Q: The target is a bacterial RidA family protein: MAIEKQVVRYGPMEQFIPEGVRSGDLLTLSGQVSLDASGAVVGEDDIAAQVVQAYKNVKEVLSHFDATMDNIVDEMWLVTDISNVMASMGTVWPLRAEAYGVANPDVSQTLVQVGGLAMPGLMIEVKCIARV

The starting minibinder is: HVDYEEELARAKRFARRFYEYNREQIRENMEGEEAEEALEFAEEEYEKALEAYEKLFERLEREERQQ

Modelled complex:
């Protein structure tokens, strides 16, 4: 029997990839990067601005499922320069907490360096899994 | 039933641990003027984290009182 899916599509990649897919209690989000609604990179060479924009985009996907950051149980940070991210943790980790609205989010976490992201100038992609 | 004082303290302990980690990595892997600049940056990042958590907790505590 095929699994039923609720699919949300919008933005620059809507013809190819849904932004979110819900099946029962499981909601998975496509990785979110620092692109605004027009598809332009926000904050080139600015990891803090990119973290803020990426979580803004995560919240947007969640809103289409009537979900919030409280529903996130797992996140992955896919970064292009892990040394830069580690050095900048004093800036970006509190911004992450601000996105979740709690000082110490109870979310499992992976941080990993990748060879590149989909567009020049992107420094981070945030991949999330939620339960709804 | 959120203990904001304890949650703030926990966030600040994390910030300190991360600062200590960065200092250790700099000392193990860098030398000279480059190391000195990296150590200064790490201290600045730590101070920013402390201030950011203070502001975040003030906002969260205020928002809870307004509910």
């Amino acid at each position: 029997m095929a699994i039923e899916k609720q699919v949300v599509r919008y933005g620059p990649m809507e013809q190819f990839i849904p932004e979110g897919v819900r099946s029962g209690d499981l909601l998975t989000l496509s990785g979110q990067v620092s692109l605004d609604a027009s598809g332009a990179v926000v904050g080139e060479d600015d990891i803090a601005a990119q973290v803020v924009q990426a979580y803004k985009n995560v919240k947007e996907v969640l809103s289409h499922f009537d979900a919030t950051m409280d529903n996130i149980v797992d996140e992955m940070w896919l970064v292009t320069d892990i040394s830069n991210v580690m050095a900048s943790m004093g800036t970006v980790w509190p911004l992450r907490a601000e996105a979740y609205g709690v000082a110490n989010p109870d979310v499992s976490q992976t941080l990993v360096q990748v060879g590149g992201l989909a567009m020049p100038g992107l420094m981070i992609e945030v991949k999330c899994i939620a339960r709804v | 039933h959120v203990d904001y004082e304890e949650e703030l303290a926990r966030a600040k302990r994390f910030a300190r641990r991360f600062y200590e980690y960065n200092r250790e990595q700099i000392r193990e892997n860098m030398e000279g003027e480059e190391a000195e600049e990296a150590l200064e940056f790490a201290e600045e990042e730590y101070e920013k984290a402390l201030e950011a958590y203070e502001k975040l907790f003030e906002r969260l505590e205020r928002e809870e009182r307004q509910q």

A: All structures and binding effects here are computed predictions, not measurements.

Q: Is complex formation with the target favoured or disfavoured by A15L with A49G?

A: Favoured, the predictions say. In the binder's first helix, Ala15 has no lasting contact, whereas leucine just reaches the target's Met89 and Gly90. In the second helix, Ala49 rests on target Gly90, and glycine instead makes a backbone-to-backbone hydrogen bond with it. Losing the methyl may let the helices approach more closely, though neither edit is tested alone. This candidate becomes the parent.

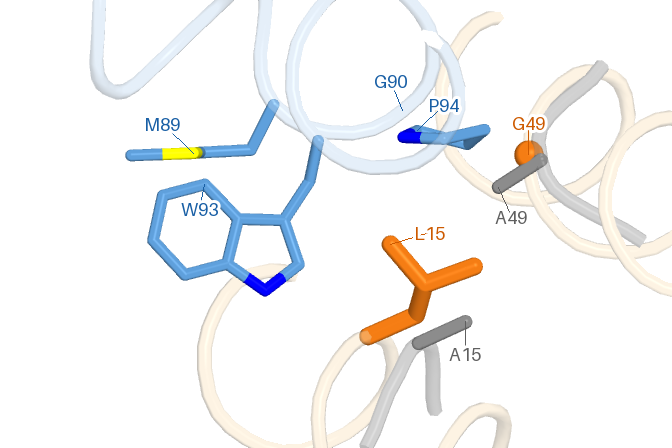
A49G and A15L near target Met89, Gly90, Trp93 and Pro94, with old side chains gray, new ones orange and target residues blue. The close-ups each come from a single predicted structure, whose polar contacts are dashed; some don't hold up in repeat predictions, and the text doesn't count them.

Q: Is the E45Q candidate a weaker or stronger partner for the target?

A: Apparently neither, as modelled. Binder Glu45, in the second helix, hydrogen-bonds to target Thr91, including its backbone. Glutamine keeps that bonding and adds contact with target Ser88, so the negative charge seems dispensable. The parent stays.

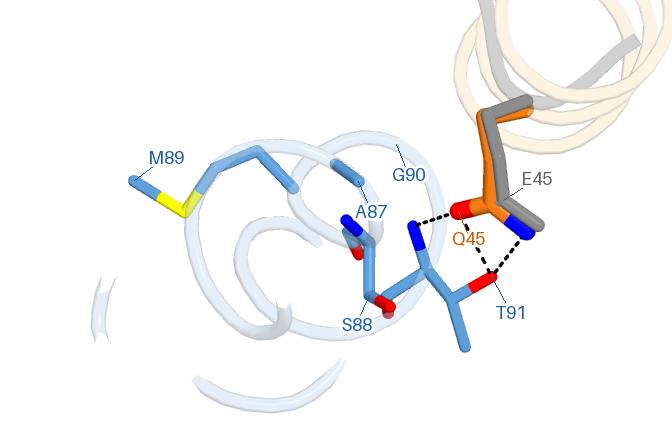
E45Q beside target Ser88, Gly90 and Thr91.

Q: Does G49S with L56H help or hurt?

A: It is predicted to hurt badly. The candidate cannot be placed reliably, so its contacts are unknown. Serine may crowd the approach to target Gly90, while histidine puts a polar ring where the binder's Leu56, in the second helix, lies against target Ala97 and Glu98.

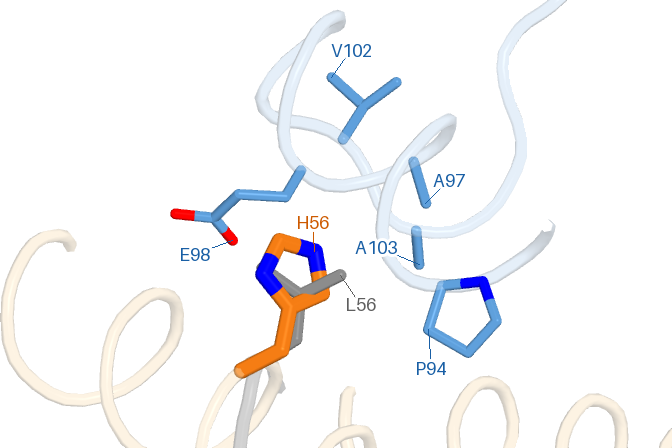
L56H near target Pro94, Ala97 and Glu98.

Q: Is the candidate with L15M, A52V and Y53W a stronger binder?

A: No, it is expected to be far weaker, and its position on the target is uncertain. In the parent's second helix, Ala52 meets target Pro94, and Tyr53 covers target Trp93, Pro94 and Ala97. Enlarging both may overfill this patch, but methionine at binder position 15 could also contribute.

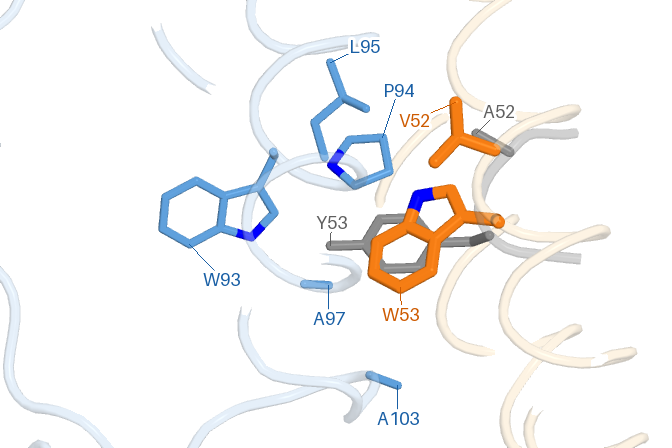
Y53W and A52V near target Trp93, Pro94 and Ala97.

Q: Tell me if E7K with Y53F compromises binding.

A: Yes, predicted binding is compromised. Binder Glu7, early in the first helix, hydrogen-bonds to the target's loop residue Asn104. Lysine still bonds to that residue's backbone, touches target Val102 and forms a salt bridge with target Asp106. Phe53 keeps the tyrosine's contacts and adds target Ala103, which binder Phe57 loses. These contacts don't explain the decline, and the parent stays.

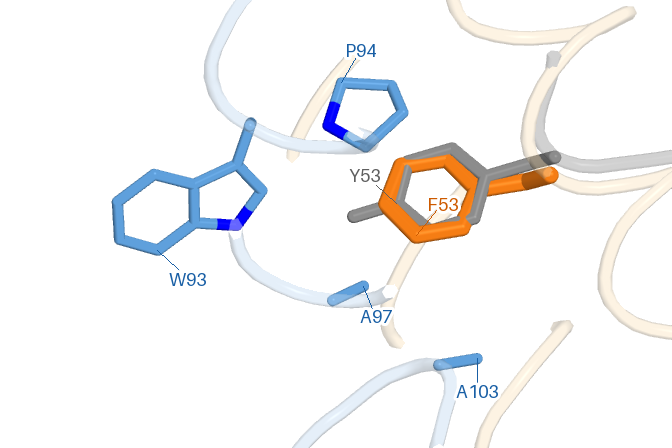
Y53F among target Trp93, Pro94, Ala97 and Ala103.

Q: Relative to the parent, would F18I be expected to raise or lower binding?

A: Raise it, most likely, and by a lot. Binder Phe18, in the first helix, lies against target Met86 and Met89, while isoleucine here touches only Met89. The contacts alone don't account for the gain, but a compact, branched side chain may fit beside the methionines better than a rigid ring. This is the new parent.

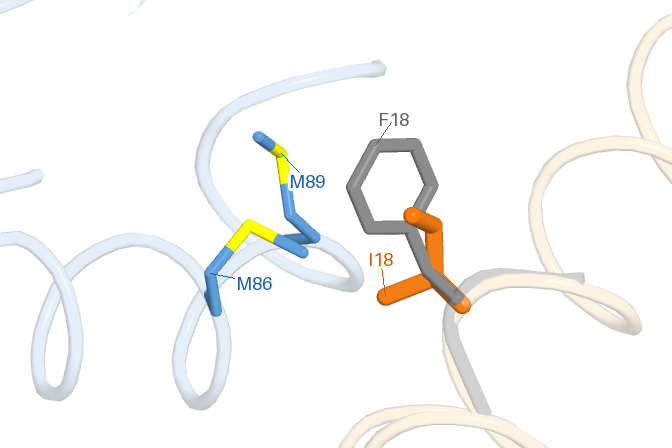
F18I beside target Met86 and Met89.

Q: Is complex formation favoured or disfavoured by K48H with G49S?

A: Strongly disfavoured, by prediction. Binder Lys48 grazes target Gly90 and Thr91, and histidine settles against Thr91. Ser49 touches target Gly90 but lacks the glycine's backbone hydrogen bond. Both candidates with serine here fare poorly, which suggests there is little room, although each carries another edit.

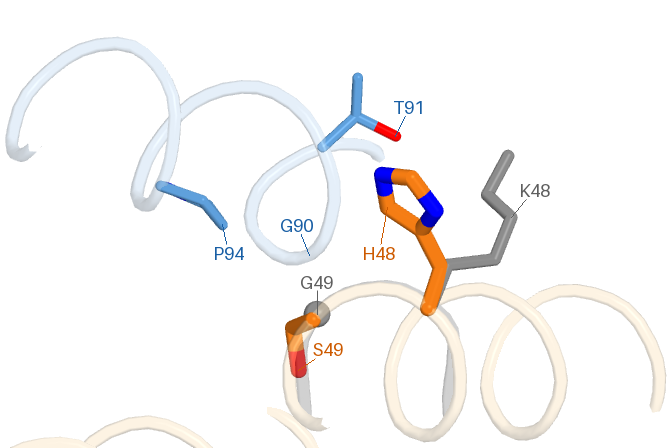
G49S and K48H near target Gly90, Thr91 and Pro94.

Q: Do F14W, Y53S and L60Y make a weaker or stronger partner?

A: Much weaker, it appears from the prediction. Binder position 14, in the first helix, still meets target Trp93, and position 60, late in the second, still meets target Gly101 and Val102. The clearest change is at 53: tyrosine spans target Trp93, Pro94, Ala97 and Ala103, whereas serine only brushes Pro94. Uncovering that hydrophobic patch is a plausible cause.

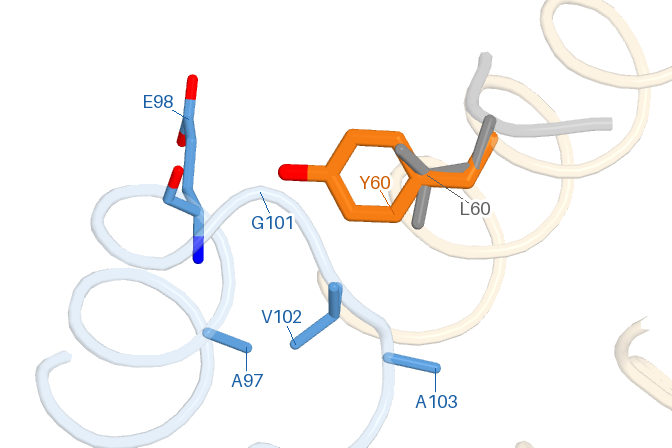
L60Y near target Gly101, Val102 and Ala103.

Q: Does combining A11V, F14L and K48P help or hurt?

A: It hurts greatly in the prediction, and no dependable arrangement emerges. Valine adds bulk where binder Ala11 skims target Asn104, and leucine removes the ring that meets target Trp93. Proline, lacking a backbone NH, may also distort the binder's second helix. Their effects can't be separated.

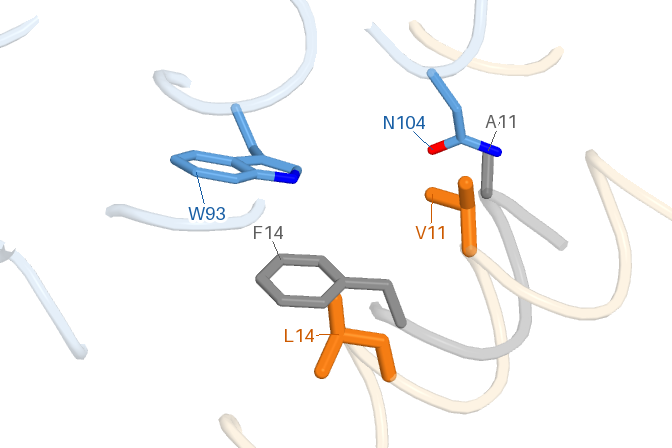
F14L and A11V near target Trp93 and Asn104.

Q: Is the candidate with E7H, G49T and Y53I a stronger binder?

A: No, it is predicted to be much weaker, with no trustworthy placement. Histidine may disturb the binder's hydrogen bonding to target Asn104, threonine puts a branched side chain against target Gly90, and isoleucine replaces the broad ring over target Trp93 and Pro94. Any of these could matter.

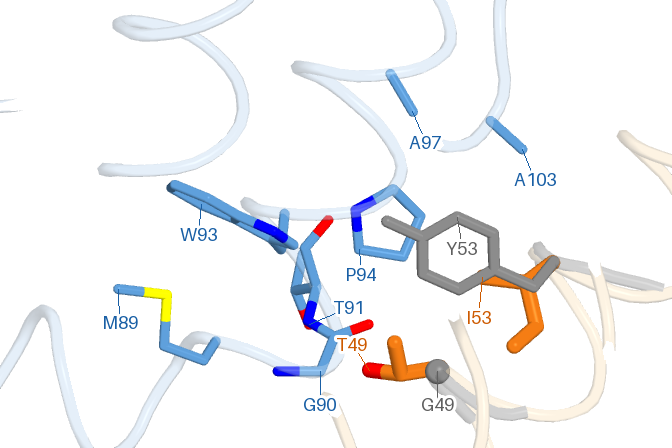
Y53I and G49T near target Gly90, Trp93 and Pro94, with the candidate laid onto the parent's pose.

Q: Tell me if N22D with E45R compromises binding.

A: Yes, severely, as computed. Binder Asn22, in the first helix, hydrogen-bonds to the backbone of target Met86. Aspartate, which lacks the amide's donor group, merely touches target Ala87. Arg45 gives up the bonding to target Thr91 and only skims Ala87, Gly90 and Thr91. Losing these polar anchors probably explains the drop.

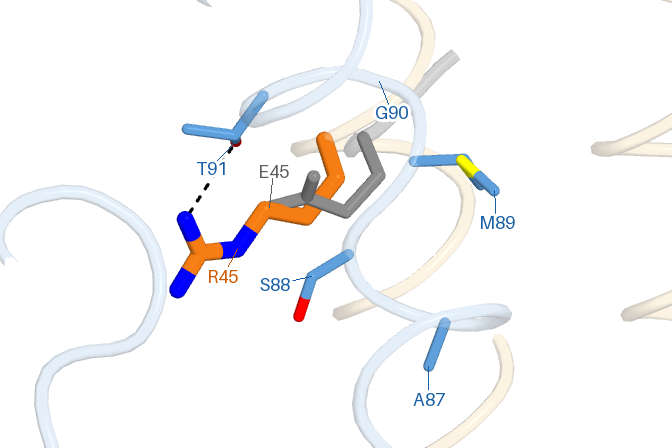
E45R near target Ala87, Gly90 and Thr91.

Q: Would F14I, N22M and F41I together be expected to raise or lower binding?

A: Lower it sharply, most likely. Ile14 only grazes target Trp93 and Asn104, where phenylalanine sits against Trp93. Met22 touches target Met86 and Ala87 but loses the hydrogen bond. In the binder's second helix, Ile41 no longer keeps Phe41's contact with target Ala87. Each edit gives something up, so the cost may be shared.

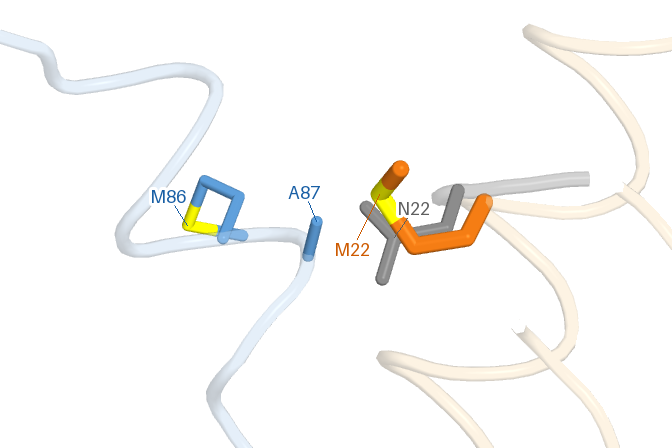
N22M beside target Met86 and Ala87.

Q: Is complex formation favoured or disfavoured by Y53M with L56Y?

A: Disfavoured, in the modelled complex. Met53 retains target Trp93, Pro94 and Ala97 but loses Ala103. Tyr56 keeps the leucine's contacts, reaches target Gly101 and hydrogen-bonds to the backbone of target Glu98. Those additions may not make up for replacing a flat ring at 53 with a flexible chain.

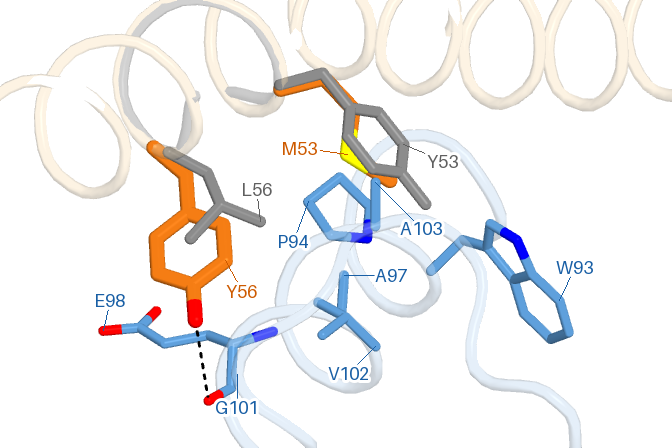
L56Y and Y53M near target Trp93, Ala97, Glu98 and Gly101.

Q: Is the A11N candidate a weaker or stronger partner?

A: Weaker, the prediction indicates. Binder Ala11 is only lightly in touch with target Asn104. Asparagine hydrogen-bonds to it, but binder Glu7 loses its backbone hydrogen bond to the same residue. The new bond seems to displace an existing one, so a small side chain may suit this spot better.

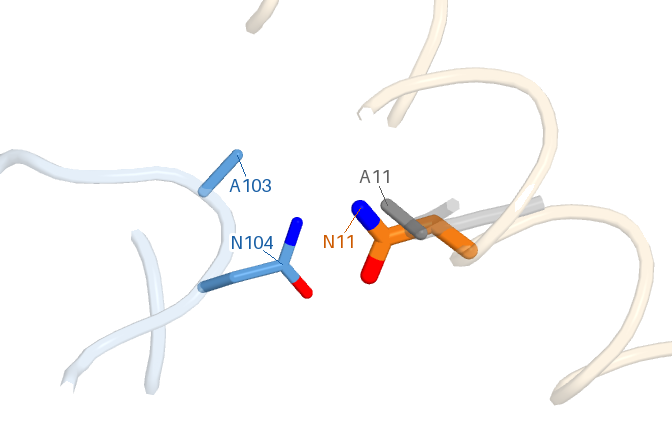
A11N beside target Ala103 and Asn104.

Q: Does E58A help or hurt?

A: Neither, as predicted. Binder position 58, in the second helix, has no lasting contact with the target as glutamate or alanine, which probably explains the indifference. The parent stays.

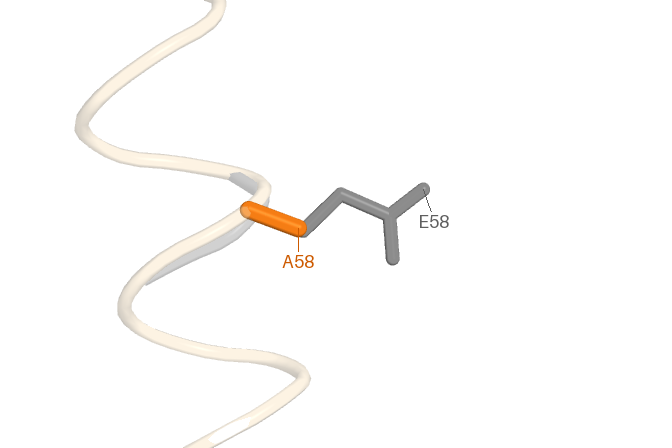
E58A, with no target residue close enough to draw.

Q: Is the candidate with N22F and Y53W a stronger binder?

A: No, it is computed to be far weaker, and how it would sit is unclear. Phenylalanine cannot supply Asn22's side-chain hydrogen bond to target Met86, and tryptophan may be too large for the patch around target Pro94.

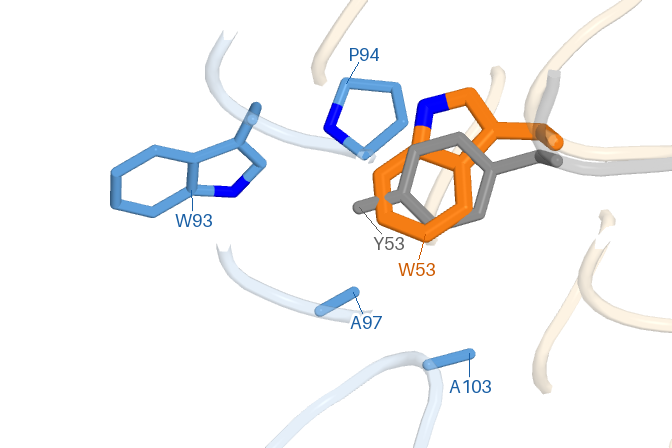
Y53W near target Trp93, Pro94, Ala97 and Ala103.

Q: Tell me if Y53F, F57V and Q66A together compromise binding.

A: They don't; they are predicted to strengthen it. Phe53 covers the same target residues as tyrosine, so the hydroxyl seems unnecessary. Valine at binder position 57 touches target Ala103 more lightly than phenylalanine does, and position 66, near the binder's end, stays clear of the target. Binder Gly49 even loses its hydrogen bond, so the contacts offer no clear explanation. Since Y53F also appears in the unfavourable pairing with E7K, it can't simply take the credit. All three edits enter the parent.

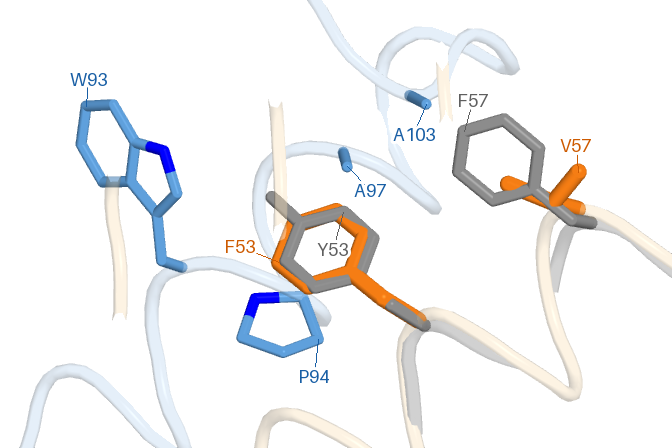
Y53F and F57V near target Trp93, Pro94, Ala97 and Ala103.

Q: Relative to this parent, would Y21F, F53W and L56E be expected to raise or lower binding?

A: Lower it a great deal, most likely. Binder position 21, in the first helix, still meets target Met86, and Trp53 retains the phenylalanine's contacts. Glu56, however, loses target Ala97 and brings a negative charge close to target Glu98. Repulsion is a likely contributor, though every candidate with Trp53 also fares badly.

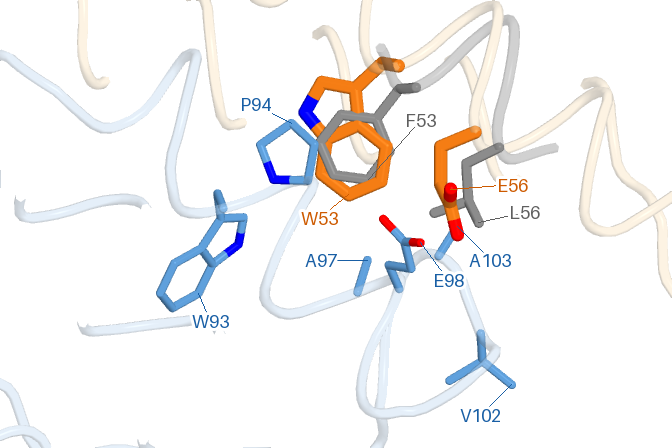
F53W and L56E near target Trp93, Pro94, Ala97 and Glu98.

Q: Is complex formation favoured or disfavoured by E58A on this parent?

A: Neither; predicted formation is essentially unaffected. Binder position 58 again stays off the target. The backbone hydrogen bond between binder Gly49 and target Gly90 reappears without evident benefit, suggesting it is not decisive. The edit is not kept.

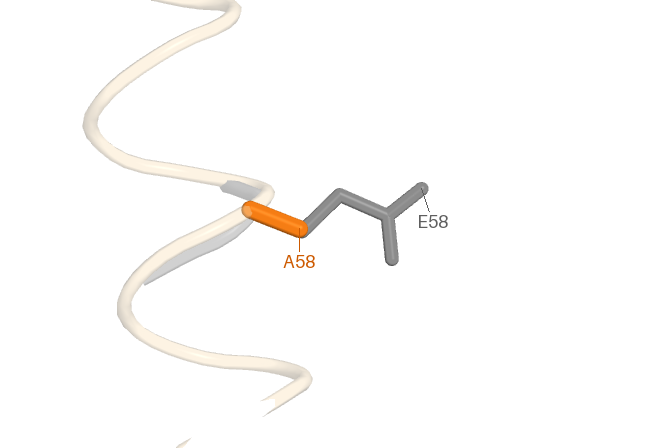
E58A, with no target residue near enough to show.

Q: Which design comes out best overall?

A: The one carrying A15L, F18I, A49G, Y53F, F57V and Q66A. Its predicted binding is far better than the start's, and its interface is modelled with confidence. Its sequence is: HVDYEEELARAKRFLRRIYEYNREQIRENMEGEEAEEALEFAEEEYEKGLEAFEKLVERLEREERAQ

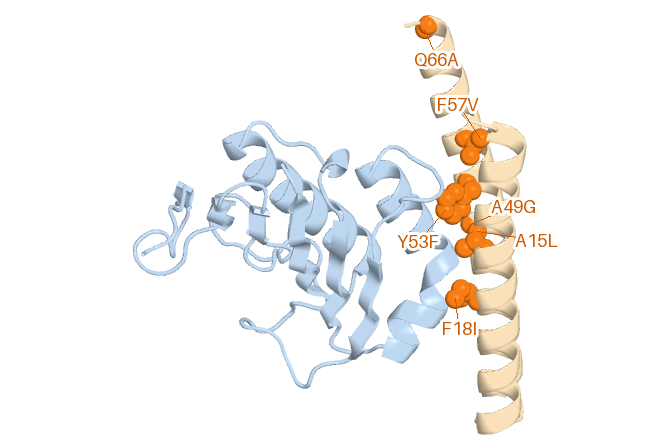
The whole final complex, with the target pale blue, the binder pale orange and side chains that differ from the start as orange spheres.

Q: What does this target want from a binder?

A: The predictions favour a snug hydrophobic face with polar anchors around it. Isoleucine at binder position 18, beside target Met86 and Met89, is the clearest single gain. They also favour phenylalanine or tyrosine at 53 over the target's Trp93, Pro94, Ala97 and Ala103, and glycine at 49 opposite Gly90, introduced together with Leu15. Binder Phe14, Tyr21, Phe41, Ala52, Leu56 and Leu60 complete the face.

The anchors are binder Glu7 to target Asn104, Asn22 to the target's Met86 backbone, and glutamate or glutamine at 45 to target Thr91, which binder Lys48 also bonds to in the final design.

The predictions disfavour asparagine at binder position 11. With less certainty, because the edits come in groups, they argue against serine or threonine at 49, tryptophan or non-aromatic residues at 53, negative charge at 56, proline within the second helix, and losing the hydrogen bonds at 22 and 45.